Designing a minibinder against a bacterial JAB domain

The target is a bacterial JAB domain-containing protein, or possibly one domain of it. The site consists mainly of strands and loops near the end of its chain, together with its N-terminus. An 86-residue minibinder faces this surface with its second and third helices.

Target sequence: MFIISENIYEQLIQDGKKALPREAVGLIFGRKEGTSEITESYVAAENISSSQSSFEFDKKFFETAIASAGSSLIALFHTHPNDLPIPSRKDIDGIGDWTHLKHLILSFYGEPKLKVWGIFNSQIVPEPWRIAK

Starting binder: SKKFEEIVEFLKKLLEFLQEKAEELGDPLFSKLVSKFREIFEELKKNELDEISFENLLDVLYYIAEKFPNDELYWFIDKFEYLKNQ

Predicted complex (target, then binder):
């Protein structure tokens, strides 16, 4: 279960809206408790893509974040301004070797809707999530 | 409420079916998805059928049906949709 604090959920919505019509991107830090992951902080990242329909991290930024955070980096976040909160082919191809991270996708197609995705046996699978109170 | 208890009892039967199929199949992905279904079922009971937990459950259930086609599972899904809309 991926557990998102109310404050972080609101930050994701606000950052996603602020970036429109472009994709917002960011990093989510937290801890593991059994089979659950609990969010503790969110850091917005620069989307260096030239396209409104894609996102890209600065590679050095991402590598530095992983090196300094270790296992406390638990998820990647990005938005779909005009598409469902489902990984695109580009999203799947961009995962590379980071199969241990969860992927949060927030859609603005209609009402804002968040989905969480994990990877199991090289397949994208839905990850149950909730807002912590 | 009586509606809450009906849905919980139905989902308990569906979980039992999925657990039985997980033992028969021995598939690691199927077993993982059934474990996720169980987690969501516990959240639904705890939070009295909250909307986010229902959406989580439908996402996992439809993903199972897509990856592992089964006529009994389709029957459970149709019945669940009926109960949900009452």
């Amino acid at each position: 279960m991926f557990i998102i604090s109310e404050n972080i959920y609101e930050q994701l919505i606000q950052d996603g809206k602020k970036a429109l019509p472009r994709e917002a991107v960011g990093l989510i830090f937290g801890r593991k408790e059994g089979t659950s992951e609990i969010t503790e902080s969110y850091v917005a990242a620069e989307n260096i893509s030239s396209s409104q329909s894609s996102f890209e991290f600065d590679k050095k930024f991402f590598e530095t974040a992983i090196a300094s955070a270790g296992s406390s980096l638990i998820a990647l976040f990005h938005t779909h301004p005009n598409d469902l909160p489902i990984p695109s082919r580009k999203d799947i191809d961009g995962i590379g070797d980071w199969t241990h991270l969860k992927h949060l996708i927030l859609s603005f197609y209609g009402e804002p809707k968040l989905k969480v995705w994990g990877i199991f046996n090289s397949q994208i699978v839905p990850e149950p999530w909730r807002i912590a109170k | 409420s009586k509606k809450f208890e009906e849905i919980v009892e139905f989902l308990k039967k569906l979980l039992e079916f999925l657990q039985e199929k997980a033992e028969e199949l021995g598939d690691p992905l199927f077993s993982k998805l059934v474990s996720k279904f169980r987690e969501i079922f516990e959240e639904l009971k705890k939070n009295e059928l909250d909307e986010i937990s229902f959406e989580n459950l439908l996402d996992v259930l439809y993903y199972i049906a897509e990856k592992f086609p089964n006529d009994e599972l389709y029957w459970f899904i149709d019945k669940f949709e009926y109960l949900k809309n009452q």

Every structure and binding effect described here is computed, not measured. All mutations are in the binder, and each mutant is compared with the parent, the best design up to that point.

Problem: What does Glu43Asp, in helix 2, do to binding?

Solution: It is predicted to be strongly beneficial and is carried forward. Aspartate keeps the salt bridge to target Arg130 and the packing on target Met1, but no longer packs against the arginine. Binder Glu55 also gains a salt bridge to target Lys115. The shorter acid may let the helices settle more favorably.

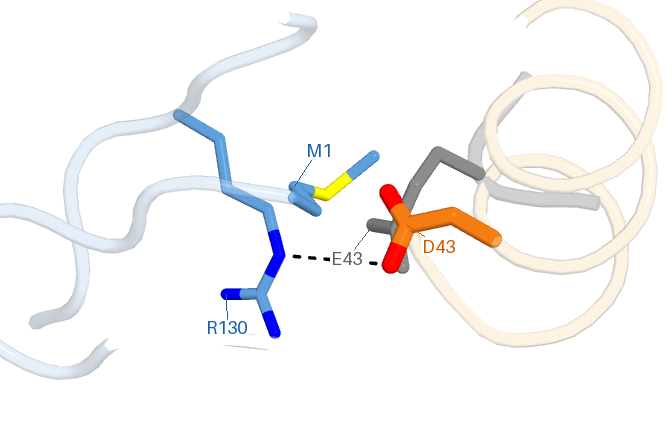
Glu43Asp beside target Met1 and Arg130, with the old side chain gray, the new one orange and target residues blue. Only one of the repeated predictions is pictured each time, with dashes for its possible hydrogen bonds; the text counts only contacts that most of the models share.

Problem: How does Asp43Leu fare at the same position?

Solution: It is expected to hurt badly. Leucine cannot pair with target Arg130 and only grazes target Met1. Binder Glu39 now packs on Met1 but loses its hydrogen bond to that residue's backbone. Negative charge seems important at position 43, and aspartate stays.

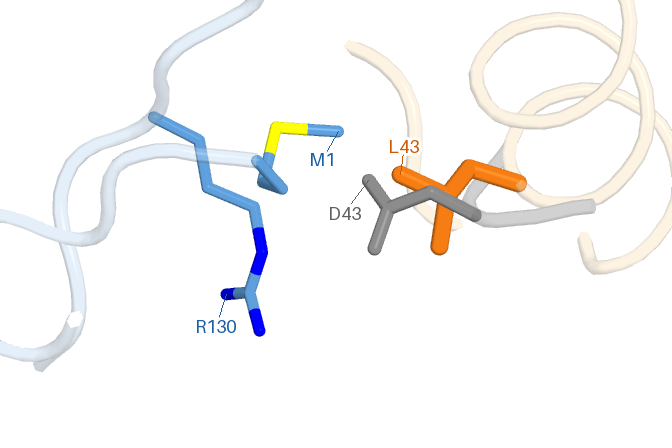
Asp43Leu with target Met1 and Arg130.

Problem: What follows from Leu29Ile + Ile52Met + Glu55Asp, spanning helices 2 and 3?

Solution: The combination is predicted to be deleterious and is dropped. Ile29 packs on target Phe120 and Gln123, which leucine only brushed, while Met52 keeps target Trp129 and trades Ile131 for Arg130. Asp55 loses the salt bridges to target Lys113 and Lys115, perhaps for lack of reach. That is a plausible cost, though no mutation is isolated here.

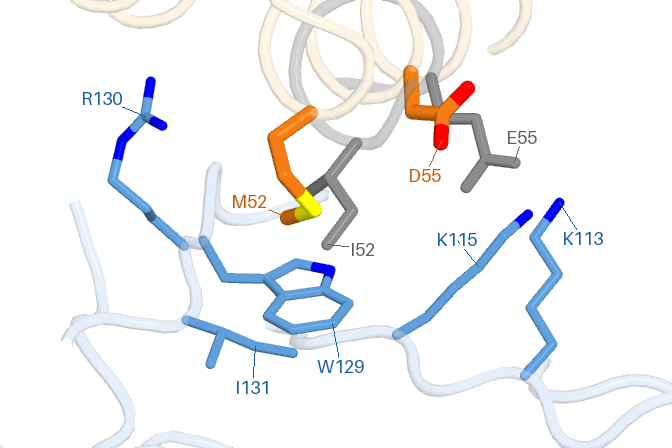
Ile52Met and Glu55Asp with target Lys113, Lys115, Trp129, Arg130 and Ile131.

Problem: What is the effect of Leu33Phe, in helix 2?

Solution: It is predicted to be highly deleterious, so leucine remains. Leucine lies only lightly against target Val125 and Pro126, whereas phenylalanine packs on Val125. The contacts do not explain the penalty, though a rigid ring may fit poorly here.

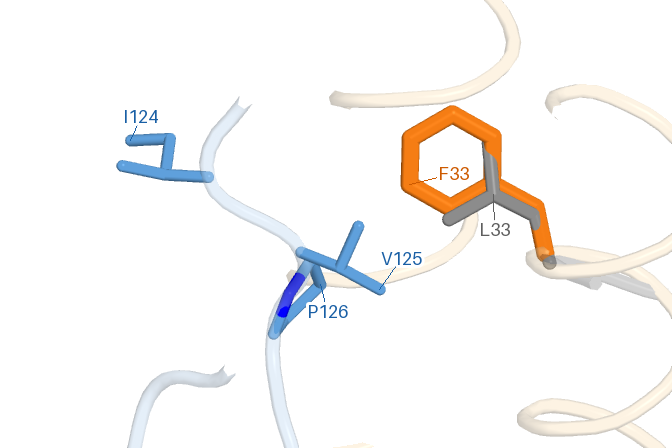
Leu33Phe with target Ile124, Val125 and Pro126.

Problem: How does the design respond to Val60His, in helix 3?

Solution: This mutation is expected to hurt greatly and is discarded. Valine skims target Pro126, and histidine merely skims Pro126 and Pro128. Despite some gains elsewhere, binder Glu55 loses its salt bridges and binder Asn56 stops packing on target Pro128. The larger, polar ring may displace helix 3.

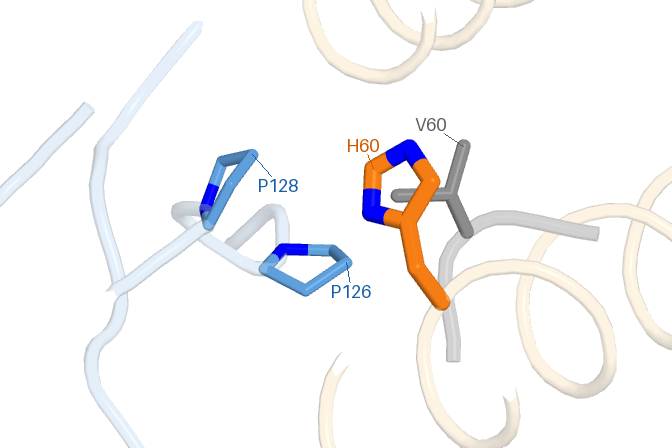
Val60His with target Pro126 and Pro128.

Problem: What happens with Leu29Glu + Lys36Arg + Glu55Ala, across both interface helices?

Solution: The set is predicted to be severely deleterious, and the parent stands. The mutant cannot be placed reliably on the target, so its contacts are unknown. In the parent, Leu29 lies near target Phe120, Lys36 pairs with target Glu127, and Glu55 pairs with target Lys113 and Lys115. Alanine cannot make those last pairings, but the blame cannot be divided.

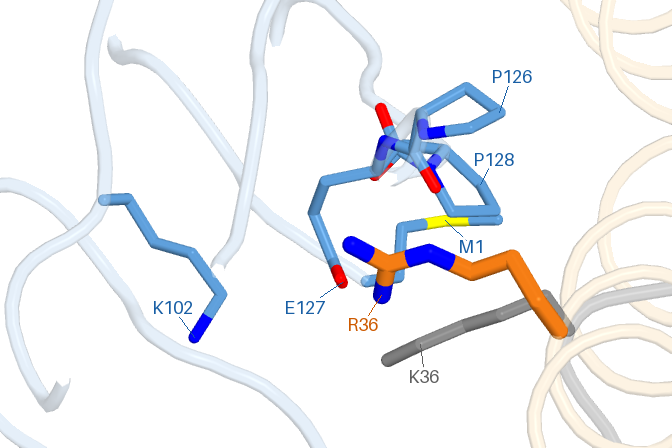
Lys36Arg, overlaid on the parent's pose, with target residues including Pro126, Glu127 and Pro128.

Problem: What about Lys32Phe + Asn47Asp in helix 2, together with Asn56Tyr in helix 3?

Solution: These mutations are expected to hurt heavily and are not kept. Again the binding arrangement is uncertain. The parent's Lys32 rests on target Phe120, Asn47 grazes target Arg130, and Asn56 packs on target Pro128 while hydrogen bonding to the Trp129 backbone. A bulky tyrosine could disrupt that close fit, but it is not tested alone.

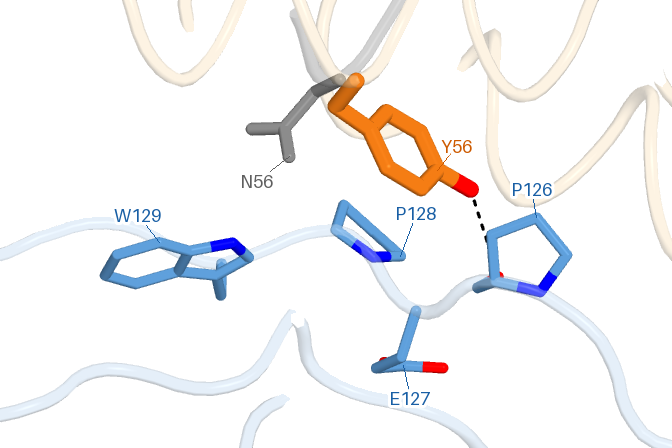
Asn56Tyr with target Pro126, Glu127, Pro128 and Trp129.

Problem: Where does Lys32Arg, in helix 2, leave the design?

Solution: It is predicted to be neutral, and lysine is retained. Both residues pack on target Phe120, probably because each offers a long hydrocarbon stem to the ring.

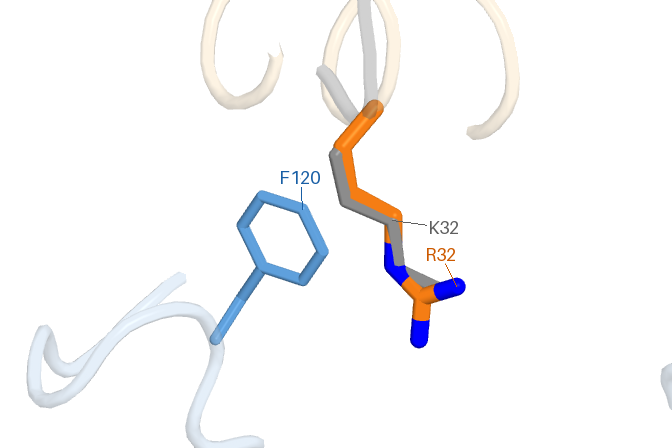
Lys32Arg with target Phe120.

Problem: What does Tyr63Pro do in helix 3?

Solution: It is expected to help, and this mutant becomes the parent. Tyrosine hydrogen bonded to the backbone of target Ile124 and packed along Ile124, Val125 and Pro126. Proline makes no persistent contact in this model, although binder Leu33 gains packing on target Pro126. The contacts hardly explain the gain. Removing bulk or bending the helix might improve the fit.

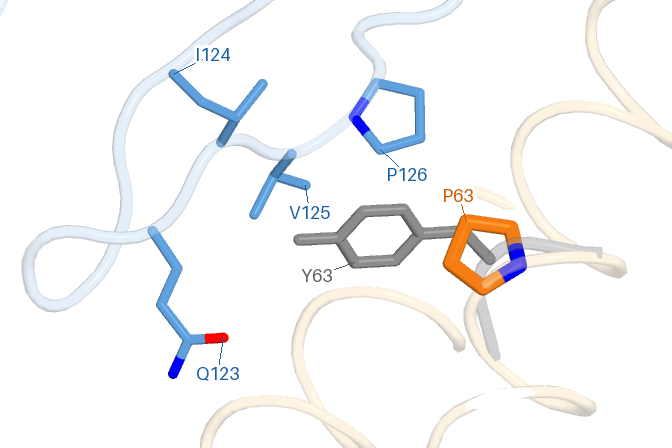
Tyr63Pro with target Gln123, Ile124, Val125 and Pro126.

Problem: How does Ile40Ala + Glu48Gly + Ile52Gln fare, with mutations in helix 2, the following loop and helix 3?

Solution: The combination is predicted to be beneficial, and all three mutations are carried forward. Ala40 still packs on target Pro128, and position 48 has no lasting contact before or after. Gln52 keeps packing on target Trp129, adds a hydrogen bond to its backbone, and trades Ile131 for Arg130. Target Arg130 also gains packing from binder Asn47, a salt bridge from Asp50 and a hydrogen bond from Ser53. This polar network may explain the benefit, but the credit belongs to the set.

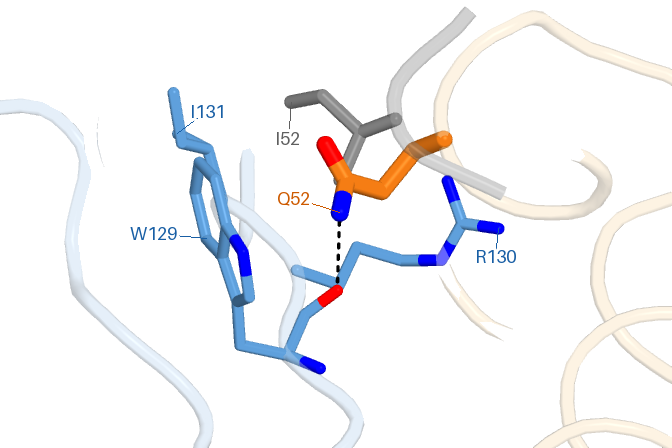
Ile52Gln with target Trp129, Arg130 and Ile131.

Problem: What is the effect of Leu33Met, in helix 2?

Solution: The prediction is neutral, so Leu33 stays. Methionine, like leucine, makes only glancing contact with target Val125 and Pro126. Its flexibility may let it fit where phenylalanine fared poorly.

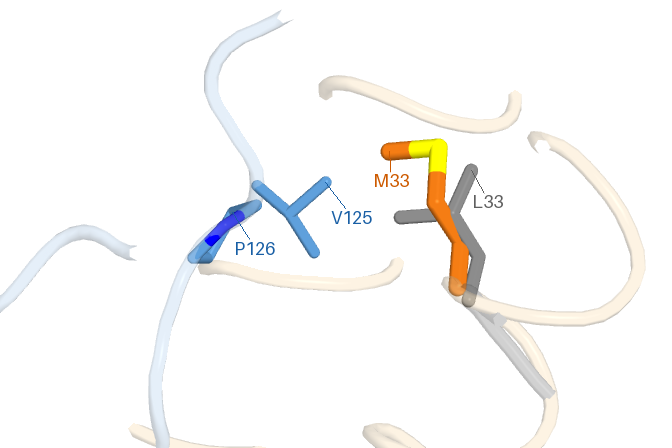
Leu33Met with target Val125 and Pro126.

Problem: How does the design respond to Asn47Glu, in helix 2?

Solution: It is expected neither to help nor to hurt, and is not adopted. Glutamate packs on target Arg130 as asparagine does, without forming a salt bridge. Binder Asp43 and Asp50 may already satisfy that charge.

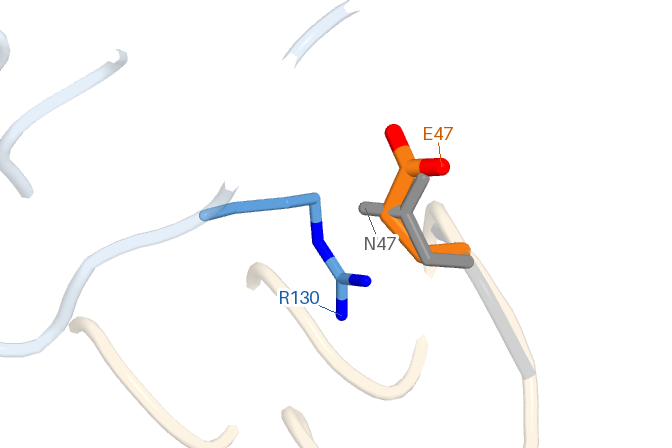
Asn47Glu with target Arg130.

Problem: What follows from Leu29Arg + Lys32Phe + Asn47Val, all in helix 2?

Solution: Together they are predicted to be neutral, leaving the parent in place. Where leucine made only faint contacts, Arg29 packs on target Asn121 and Gln123 and hydrogen bonds to the Asn121 backbone. Phe32 keeps the packing on target Phe120 and Val125, and Val47 keeps that on target Arg130. These positions seem tolerant, although opposing effects could cancel.

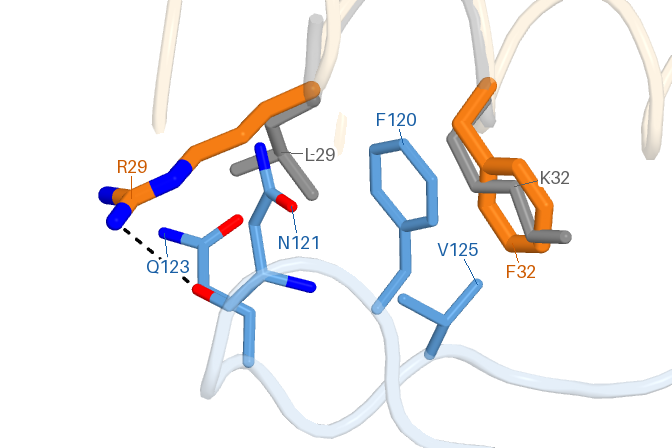
Leu29Arg and Lys32Phe with target Phe120, Asn121, Gln123 and Val125.

Problem: What does Asn70Asp, in a binder loop, do?

Solution: It is expected to make little difference and is set aside. Neither side chain has a steady hold on the target, so the new charge probably faces solvent.

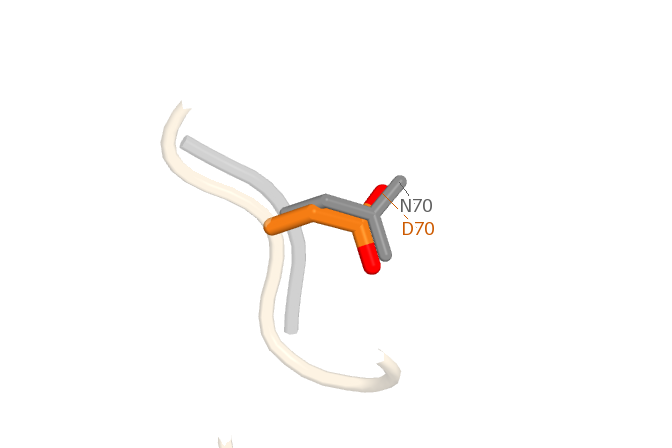
Asn70Asp, with no target residue near enough to be drawn.

Problem: What happens with Asn47Ser, in helix 2?

Solution: Serine is predicted to be neutral, and asparagine is kept. Packing on target Arg130 gives way to a hydrogen bond with it, apparently an even exchange.

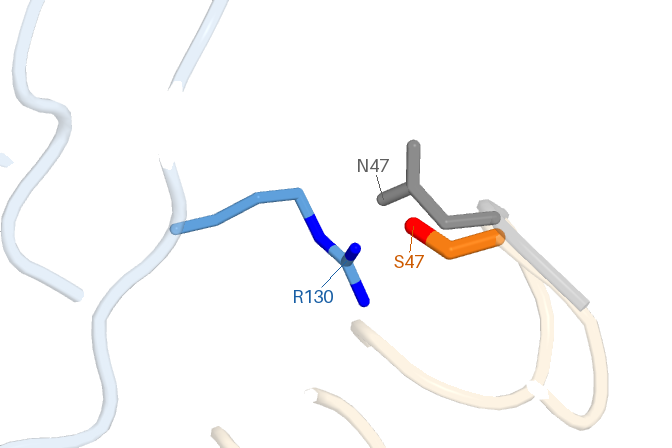
Asn47Ser with target Arg130.

Problem: How does Glu55Ala, in helix 3, fare alone?

Solution: It is expected to hurt, so glutamate remains. Alanine loses the salt bridges to target Lys113 and Lys115 and puts nothing in their place. This single mutation supports the inference that their loss contributed to the earlier setbacks involving position 55.

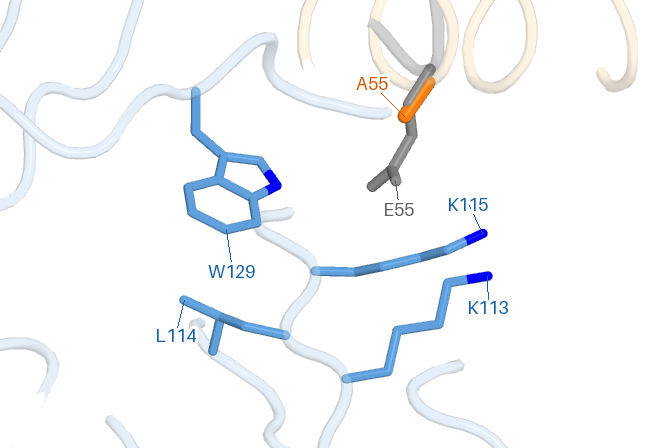
Glu55Ala with target Lys113, Leu114, Lys115 and Trp129.

The best design overall carries Ile40Ala + Glu43Asp + Glu48Gly + Ile52Gln + Tyr63Pro. It is predicted to bind far better than the starting binder, with a confidently modelled interface.

Final binder: SKKFEEIVEFLKKLLEFLQEKAEELGDPLFSKLVSKFREAFEDLKKNGLDEQSFENLLDVLYPIAEKFPNDELYWFIDKFEYLKNQ

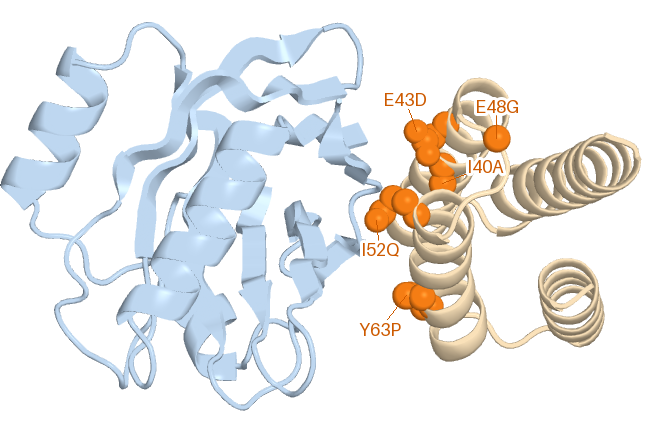
The whole final complex, with the target pale blue, the binder pale orange and side chains that differ from the start as orange spheres.

The predictions favor a binder that meets this target's positive charges with acids of suitable length. Position 43 prefers a short aspartate against target Arg130, supported by binder Asp50 and Ser53. Position 55 appears to need glutamate's reach to target Lys113 and Lys115, with binder Asp59 also pairing with Lys115. Binder Lys36 supplies the opposite charge for target Glu127.

The favored design also offers hydrogen bonds to exposed target backbone, from binder Gln52 and Asn56 to Trp129 and from binder Glu39 to Met1. Compact binder residues cover the target's prolines: Ala40 lies on Pro128, while Val60 and, in the final model, Pro63 lie on Pro126. Binder Pro28 and a side chain with ample nonpolar surface at position 32 cover target Phe120.

Binder positions 32, 47 and 70 appear to allow some variety. The predictions disfavor removing the acid at 43 or 55, or placing bulky rings at 33 or 60, even when a new contact appears.